User: How can a nanobody cover a surface where greasy and aromatic side chains sit among acidic ones? That is the problem posed by this site on ribosomal silencing factor RsfS from Bacteroidia.

The target sequence is: MAIKEKKSETKKLLSKVVSSIQDKKGKDIISIDLSKIDNSITNYFVICSASSTTQADAIYDEIMEKVHVDLNIKPFHREGYENSEWILIDYFDLVVHIFLEDVRNFYKLEDLWADGIIKRYQNVD

The starting nanobody is: QVQLVESGGGLVQAGGSLRLSCAASGSDPNGEFYGWYRQAPGKQRELVAAIMHNYSGIYADSVKGRFTLSRDNAKNTVYLQMNSLKPEDTAVYYCNVLKFRVYWGQGTQVTVSS

Backbone model:
Amino acid sequence: MAIKEKKSETKKLLSKVVSSIQDKKGKDIISIDLSKIDNSITNYFVICSASSTTQADAIYDEIMEKVHVDLNIKPFHREGYENSEWILIDYFDLVVHIFLEDVRNFYKLEDLWADGIIKRYQNVD
Amino acid sequence: QVQLVESGGGLVQAGGSLRLSCAASGSDPNGEFYGWYRQAPGKQRELVAAIMHNYSGIYADSVKGRFTLSRDNAKNTVYLQMNSLKPEDTAVYYCNVLKFRVYWGQGTQVTVSS
């Protein structure tokens, strides 16, 4: 019971995060389902690209606003928001990474989690 | 401001072990995300291992089972235990942390002889 309810809430969070990124024209959106691999508390990563720090900030703000307003969820931690080249939002069950495109290509974080179940989301123009 | 200093590199025979340290200092130096990267001559820098708040650690396939991350919050230090070292592990190893921005250390050389 509790496990099914937690998965449903995490999937609502995932859906809201992805739609918020799409609303601000974030690109190359993926999610990585980690729930089968490491038994960690964190079940999902969401990774996206921004073309500028202004857009990265806009994506960050939209996620924070929509997740708070629609789901009444606040992040556990946030990092990288000072210069917005790589922003991390930690919702405990799900962690969001917002990268400038060049910065994403440099760090290649998704390569480490390639054993997770990756889902790719459509870019919205 | 955060400063990172790597240490523990050196010359070791294949099959040997080294423990790298990444000591963080400055205002509130512990971050959510620490990473270890390495760069061999003529190659691109690659992510080797990373540790996050709610996650014990993740590793590149090339080092899984041989390398182990840990952190000591009292010392503001992240460790990379490297066992069963191979010549292919020869590189400069860098740590980073994501705080207000990304901070990098200066790197430490690891050389594995056959």

Model: It has to bury the nonpolar groups while leaving the charges access to water or a partner. All structures and effects here are computed, with each outcome based on a model's rating of the interface rather than a measurement. Numbering is sequential along each chain, not an antibody scheme. Each round changes the baseline, the best nanobody so far.

User: What about L to V at position 98? This CDR3 leucine rests against target E79, W86 and L88.

Model: The change is predicted to be harmful. The model cannot place this variant with confidence, so its contacts offer no explanation.

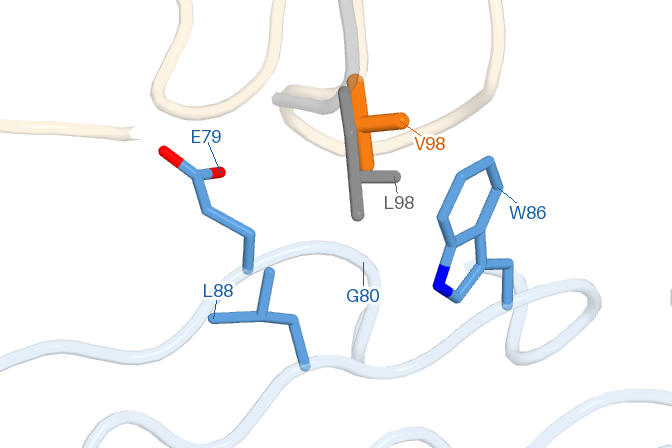
L to V at position 98 near target E79, W86 and L88, with the old side chain gray, the new one orange and the target blue. The close-ups each come from a single predicted structure, whose polar contacts are dashed; the discussion ignores those that don't recur across predictions.

User: Next is F to D at position 100, in CDR3. The phenylalanine lies against target E82 and shares a backbone hydrogen bond with it.

Model: This is predicted to be helpful, and D100 joins the baseline. It still touches E82, without that bond, while binder F33 gains contact with target L88 and H97. An acid beside an acid is no obvious gain, so the benefit may be indirect.

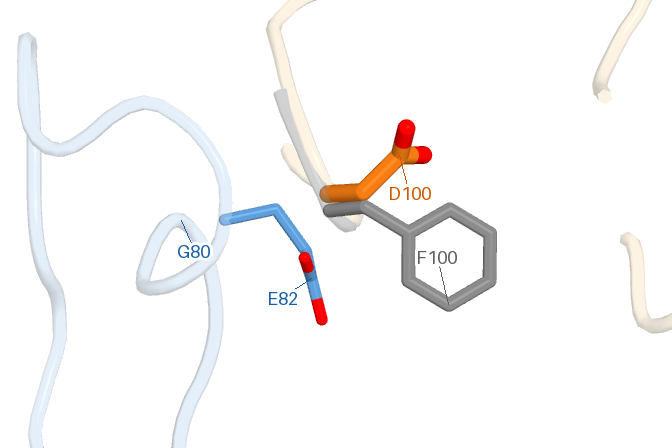
F to D at position 100, near target G80 and E82.

User: And I to G at position 58, where the CDR2 isoleucine touches target L112?

Model: The prediction is a helpful change, so G58 is carried forward. Glycine only grazes target L112 and W113. Removing bulk may let that helix settle against the nanobody.

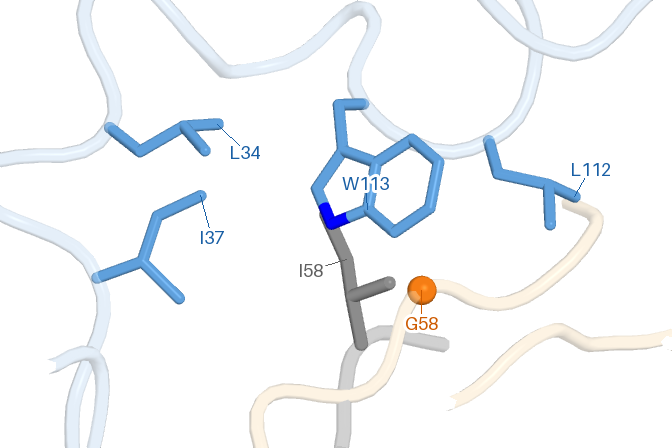
I to G at position 58, near target L112 and W113.

User: What does L to M at position 98 do to the leucine's seat on target E79, W86 and L88?

Model: It is predicted to be harmful. Methionine keeps E79 and W86 but misses L88, and binder D100 loses target E82. An unbranched chain probably fills this space less well.

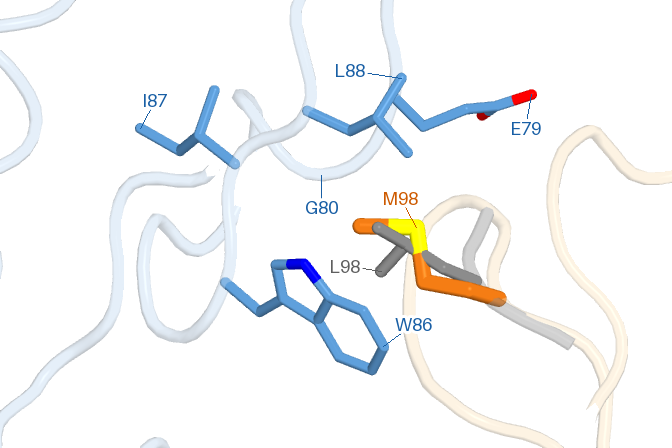
L to M at position 98, near target E79, W86 and L88.

User: In CDR2, N54 hydrogen-bonds to target T42. How does N to S at position 54 fare?

Model: It is predicted to be harmless, with no clear gain, so the baseline keeps asparagine. Serine also bonds to T42, suggesting that either small polar group serves.

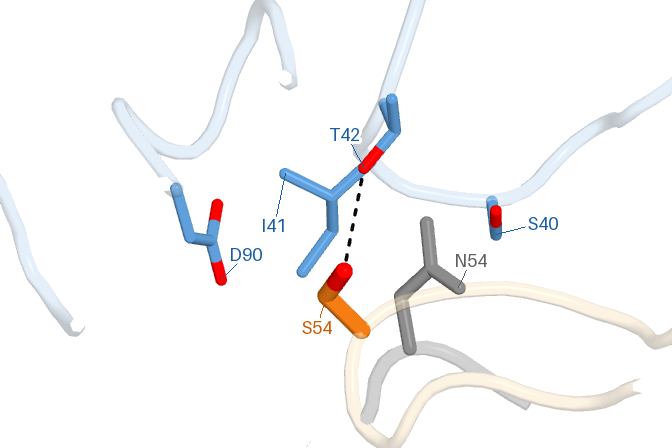
N to S at position 54, near target T42.

User: Consider V to I at position 102. This CDR3 valine sits against target W86 and Y107.

Model: The model predicts a harmful effect. Isoleucine touches both rings, and framework R45 gains target F106, so the contacts do not explain it. The extra carbon may crowd the fit.

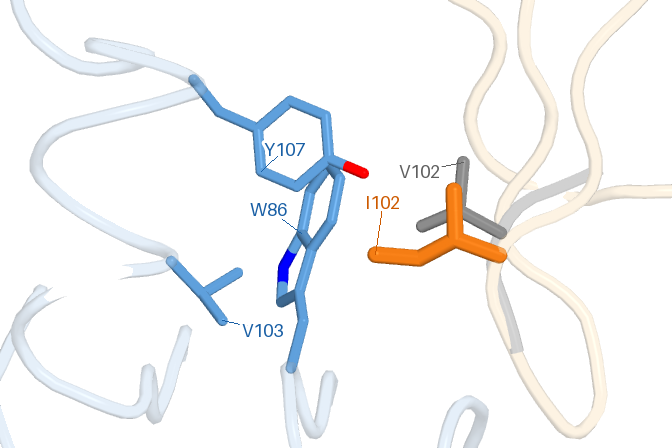
V to I at position 102, near target W86 and Y107.

User: What about V to N at position 102, against those same target rings?

Model: That is also predicted to be harmful. Asparagine keeps both contacts and hydrogen-bonds to Y107, but one bond may not repay stripping water from an amide.

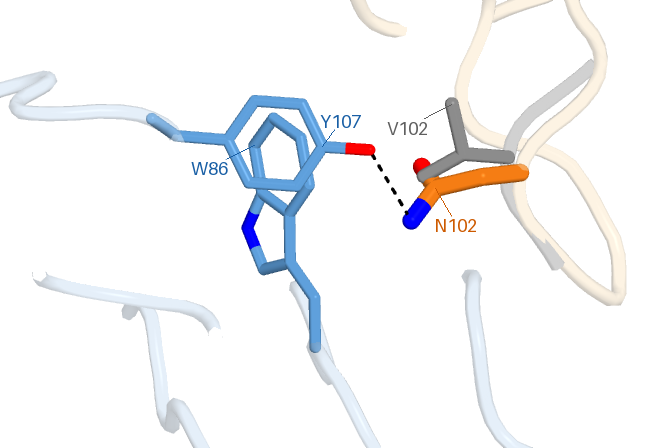
V to N at position 102, near target W86 and Y107.

User: Now E to I at position 32 comes with L to V at position 98. In CDR1, E32 touches target H77 and the similarly charged D90, while L98 meets target E79, W86 and L88.

Model: Together they are predicted to be harmful. I32 removes the charge conflict and touches H77, E79 and L88, but V98 retains only W86. Binder F33 also loses target L88, H97 and W113. Thinner packing may be responsible, though this round cannot separate the changes.

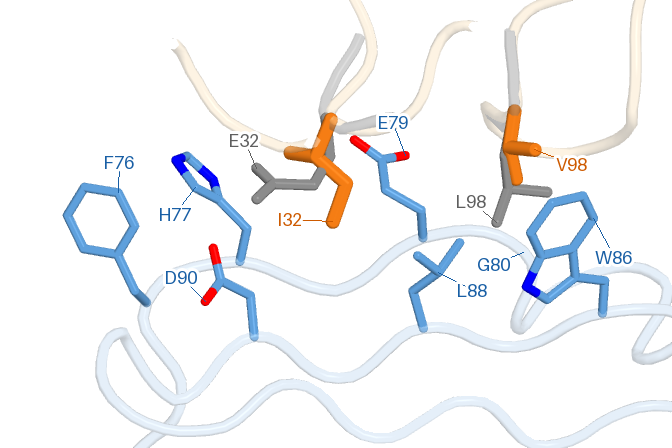
E to I at position 32 and L to V at position 98, near target H77, E79, W86, L88 and D90.

User: And L to F at position 98, putting a ring where leucine meets target E79, W86 and L88?

Model: A harmful result is predicted. Phenylalanine keeps those neighbors and adds target G80, but binder K99 loses its backbone bond to G80, and binder D100 loses target E82. The ring probably pushes CDR3 out of place.

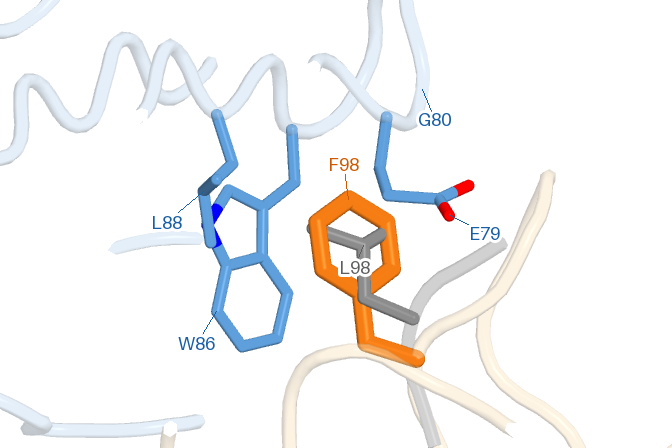
L to F at position 98, near target E79, G80, W86 and L88.

User: What follows from G to R at position 58, where glycine just brushes target L112 and W113?

Model: Arginine is predicted to be harmful. It contacts both, bonds to the L112 backbone and forms a salt bridge with target D115, but framework K64 loses its own bridge to D115. It seems to trade one bridge for another while restoring bulk.

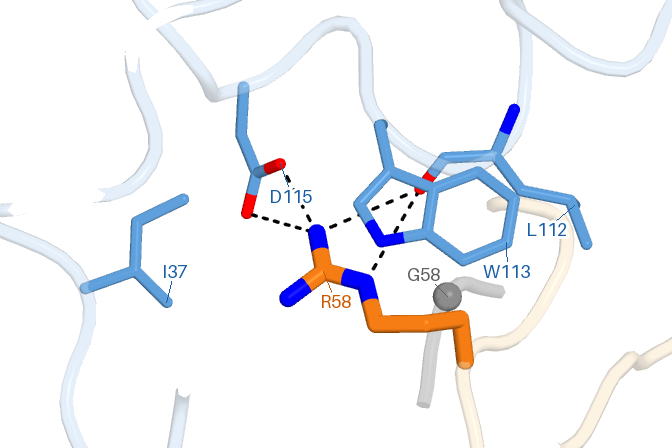
G to R at position 58, near target L112, W113 and D115.

User: How about H to K at position 53? This CDR2 histidine has only faint contact with target F76 and D90.

Model: The change is predicted to be harmful. Lysine merely skims target H77 and forms no bridge to D90. Such sparse contacts leave the cause unclear.

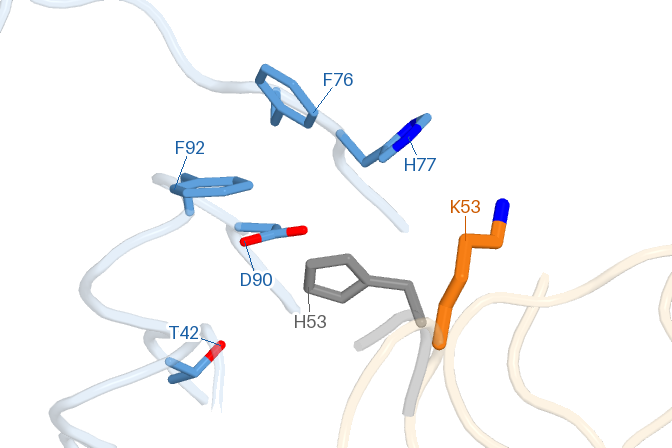
H to K at position 53, near target F76, H77 and D90.

User: Then there is S to V at position 56, a CDR2 serine lightly touching target N39 and W113.

Model: This one is predicted to be harmless, and the baseline stands. Valine only grazes W113, although binder Y55 gains target I41. Position 56 probably lies at the interface's edge.

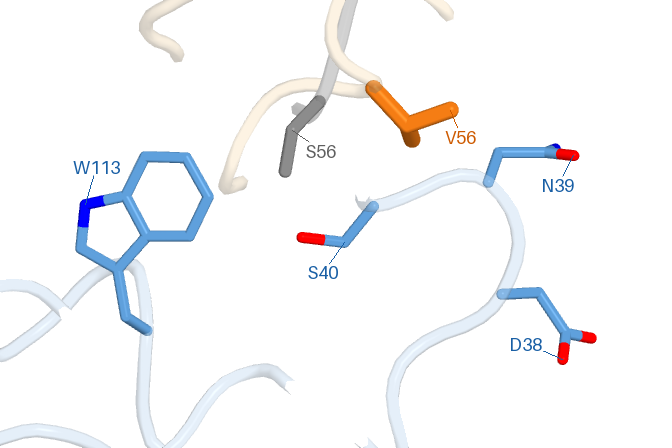
S to V at position 56, near target N39 and W113.

User: What about K to D at position 99? The CDR3 lysine has a salt bridge to target E79 and a backbone bond to target G80.

Model: Reversing the charge is predicted to be harmful. The backbone bond survives and binder R101 gains target N83, but aspartate now faces E79. Repulsion replacing attraction is the likely cost.

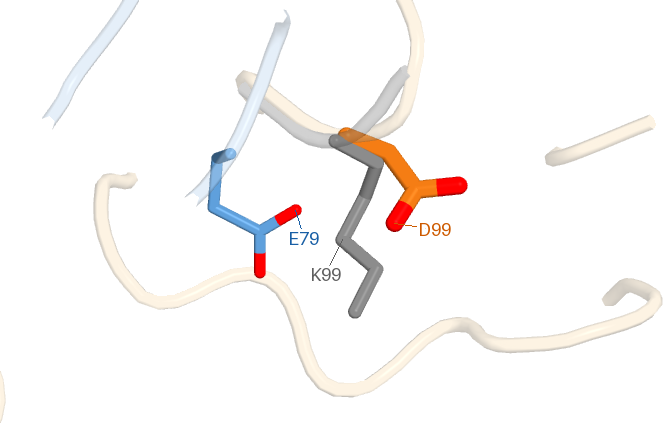
K to D at position 99, near target E79.

User: In CDR2, take A to P at position 50 with N to L at position 54. The alanine skims target L109, L112 and W113, and the asparagine bonds to target T42.

Model: The pair is predicted to be harmful. P50 presses against L112 and W113, and L54 meets target F92, but the T42 bond disappears and binder F33 loses W113. The missing bond or proline's backbone constraint could be responsible, as neither change is isolated.

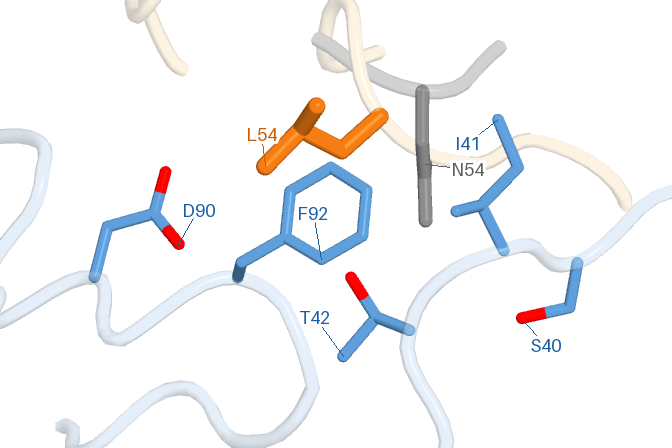
N to L at position 54, near target T42 and F92.

User: How does L to V at position 98 do alone on the current baseline, where leucine still spans target E79, W86 and L88?

Model: Again it is predicted to be harmful. Valine reaches only W86, so it is probably too short. With methionine and phenylalanine, this suggests that leucine's shape matters as well as its greasiness.

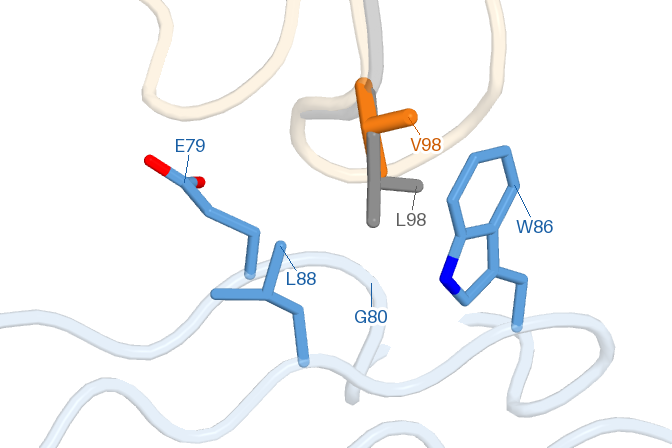
L to V at position 98, near target E79, W86 and L88.

User: What about M to I at position 52 with Y to R at position 55, both in CDR2? Methionine contacts target F45 and V95, while tyrosine has no consistent partner.

Model: The combination is predicted to be helpful, and both changes enter the baseline. I52 keeps F45 and V95. R55 lies along target I41 and F92, hydrogen-bonds to T42 and forms a salt bridge with D90. Arginine's long stem and charged tip plausibly suit this mixed patch, but neither change can be credited alone.

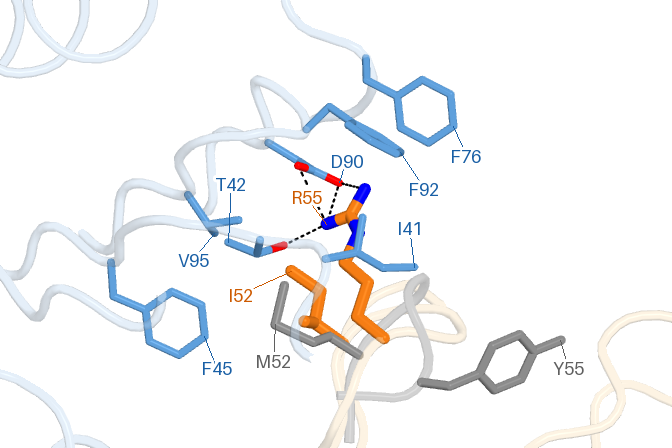
M to I at position 52 and Y to R at position 55, near target I41, T42, F45, D90, F92 and V95.

User: And V to A at position 102, where valine rests on target W86 and Y107?

Model: Alanine is predicted to be harmful. It hardly reaches either ring, probably leaving a gap, and binder E32 now sits near the like charge of target E79.

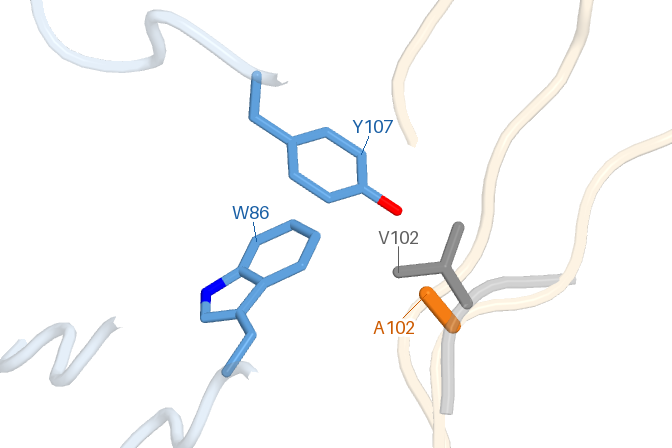
V to A at position 102, near target W86 and Y107.

User: What about V to F at position 102, beside the same target W86 and Y107?

Model: This is predicted to be strongly harmful. Phenylalanine touches both, but framework Y37 loses its hydrogen bond to the Y107 backbone. The ring likely wedges the surfaces apart.

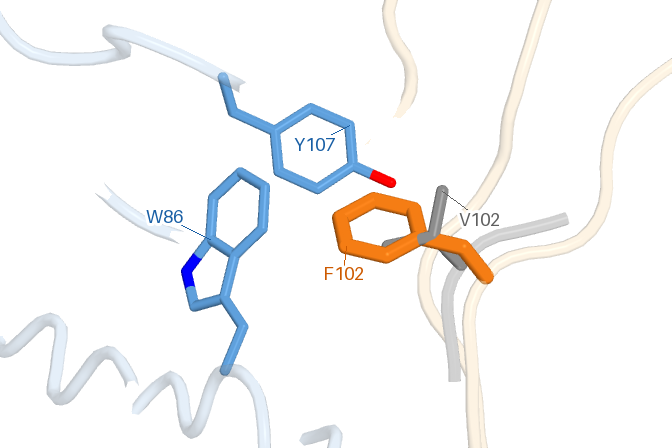
V to F at position 102, near target W86 and Y107.

User: Which design comes out best, and what does this target want?

Model: The best carries I52, R55, G58 and D100. It is predicted to be far better than the start, with moderate confidence in the modelled interface.

Its sequence is: QVQLVESGGGLVQAGGSLRLSCAASGSDPNGEFYGWYRQAPGKQRELVAAIIHNRSGGYADSVKGRFTLSRDNAKNTVYLQMNSLKPEDTAVYYCNVLKDRVYWGQGTQVTVSS

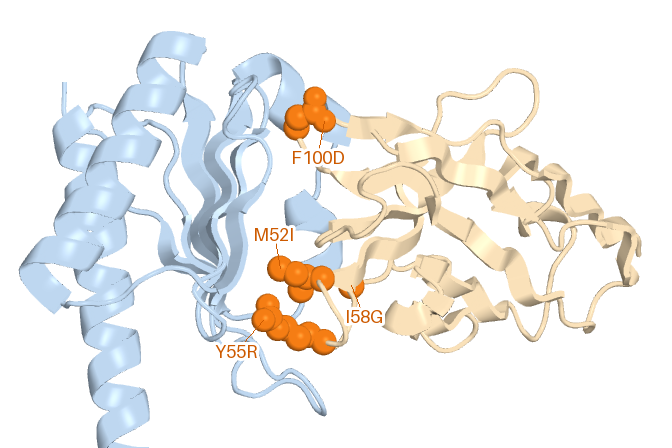
The final complex, with the target pale blue, the nanobody pale orange and the side chains that differ from the start as orange spheres.

The predictions favor a closely fitted nonpolar core, with binder L98 against target W86 and L88, and binder V102 against target W86 and Y107. Binder F33, Y37, L47 and W104 extend that cover over the target's helical F106, Y107, L109 and L112, though they are never varied here.

Around the core, they favor lysine at binder position 99 near target E79, aspartate over phenylalanine at 100, a small polar residue at 54 and glycine at 58. They also favor nonpolar I52 on target F45 and V95 together with R55 reaching target D90.

They disfavor shrinking or enlarging binder positions 98 and 102, an amide at 102, an acid at 99, lysine at 53, and new contacts that displace existing ones, such as the bridge from binder K64 to target D115.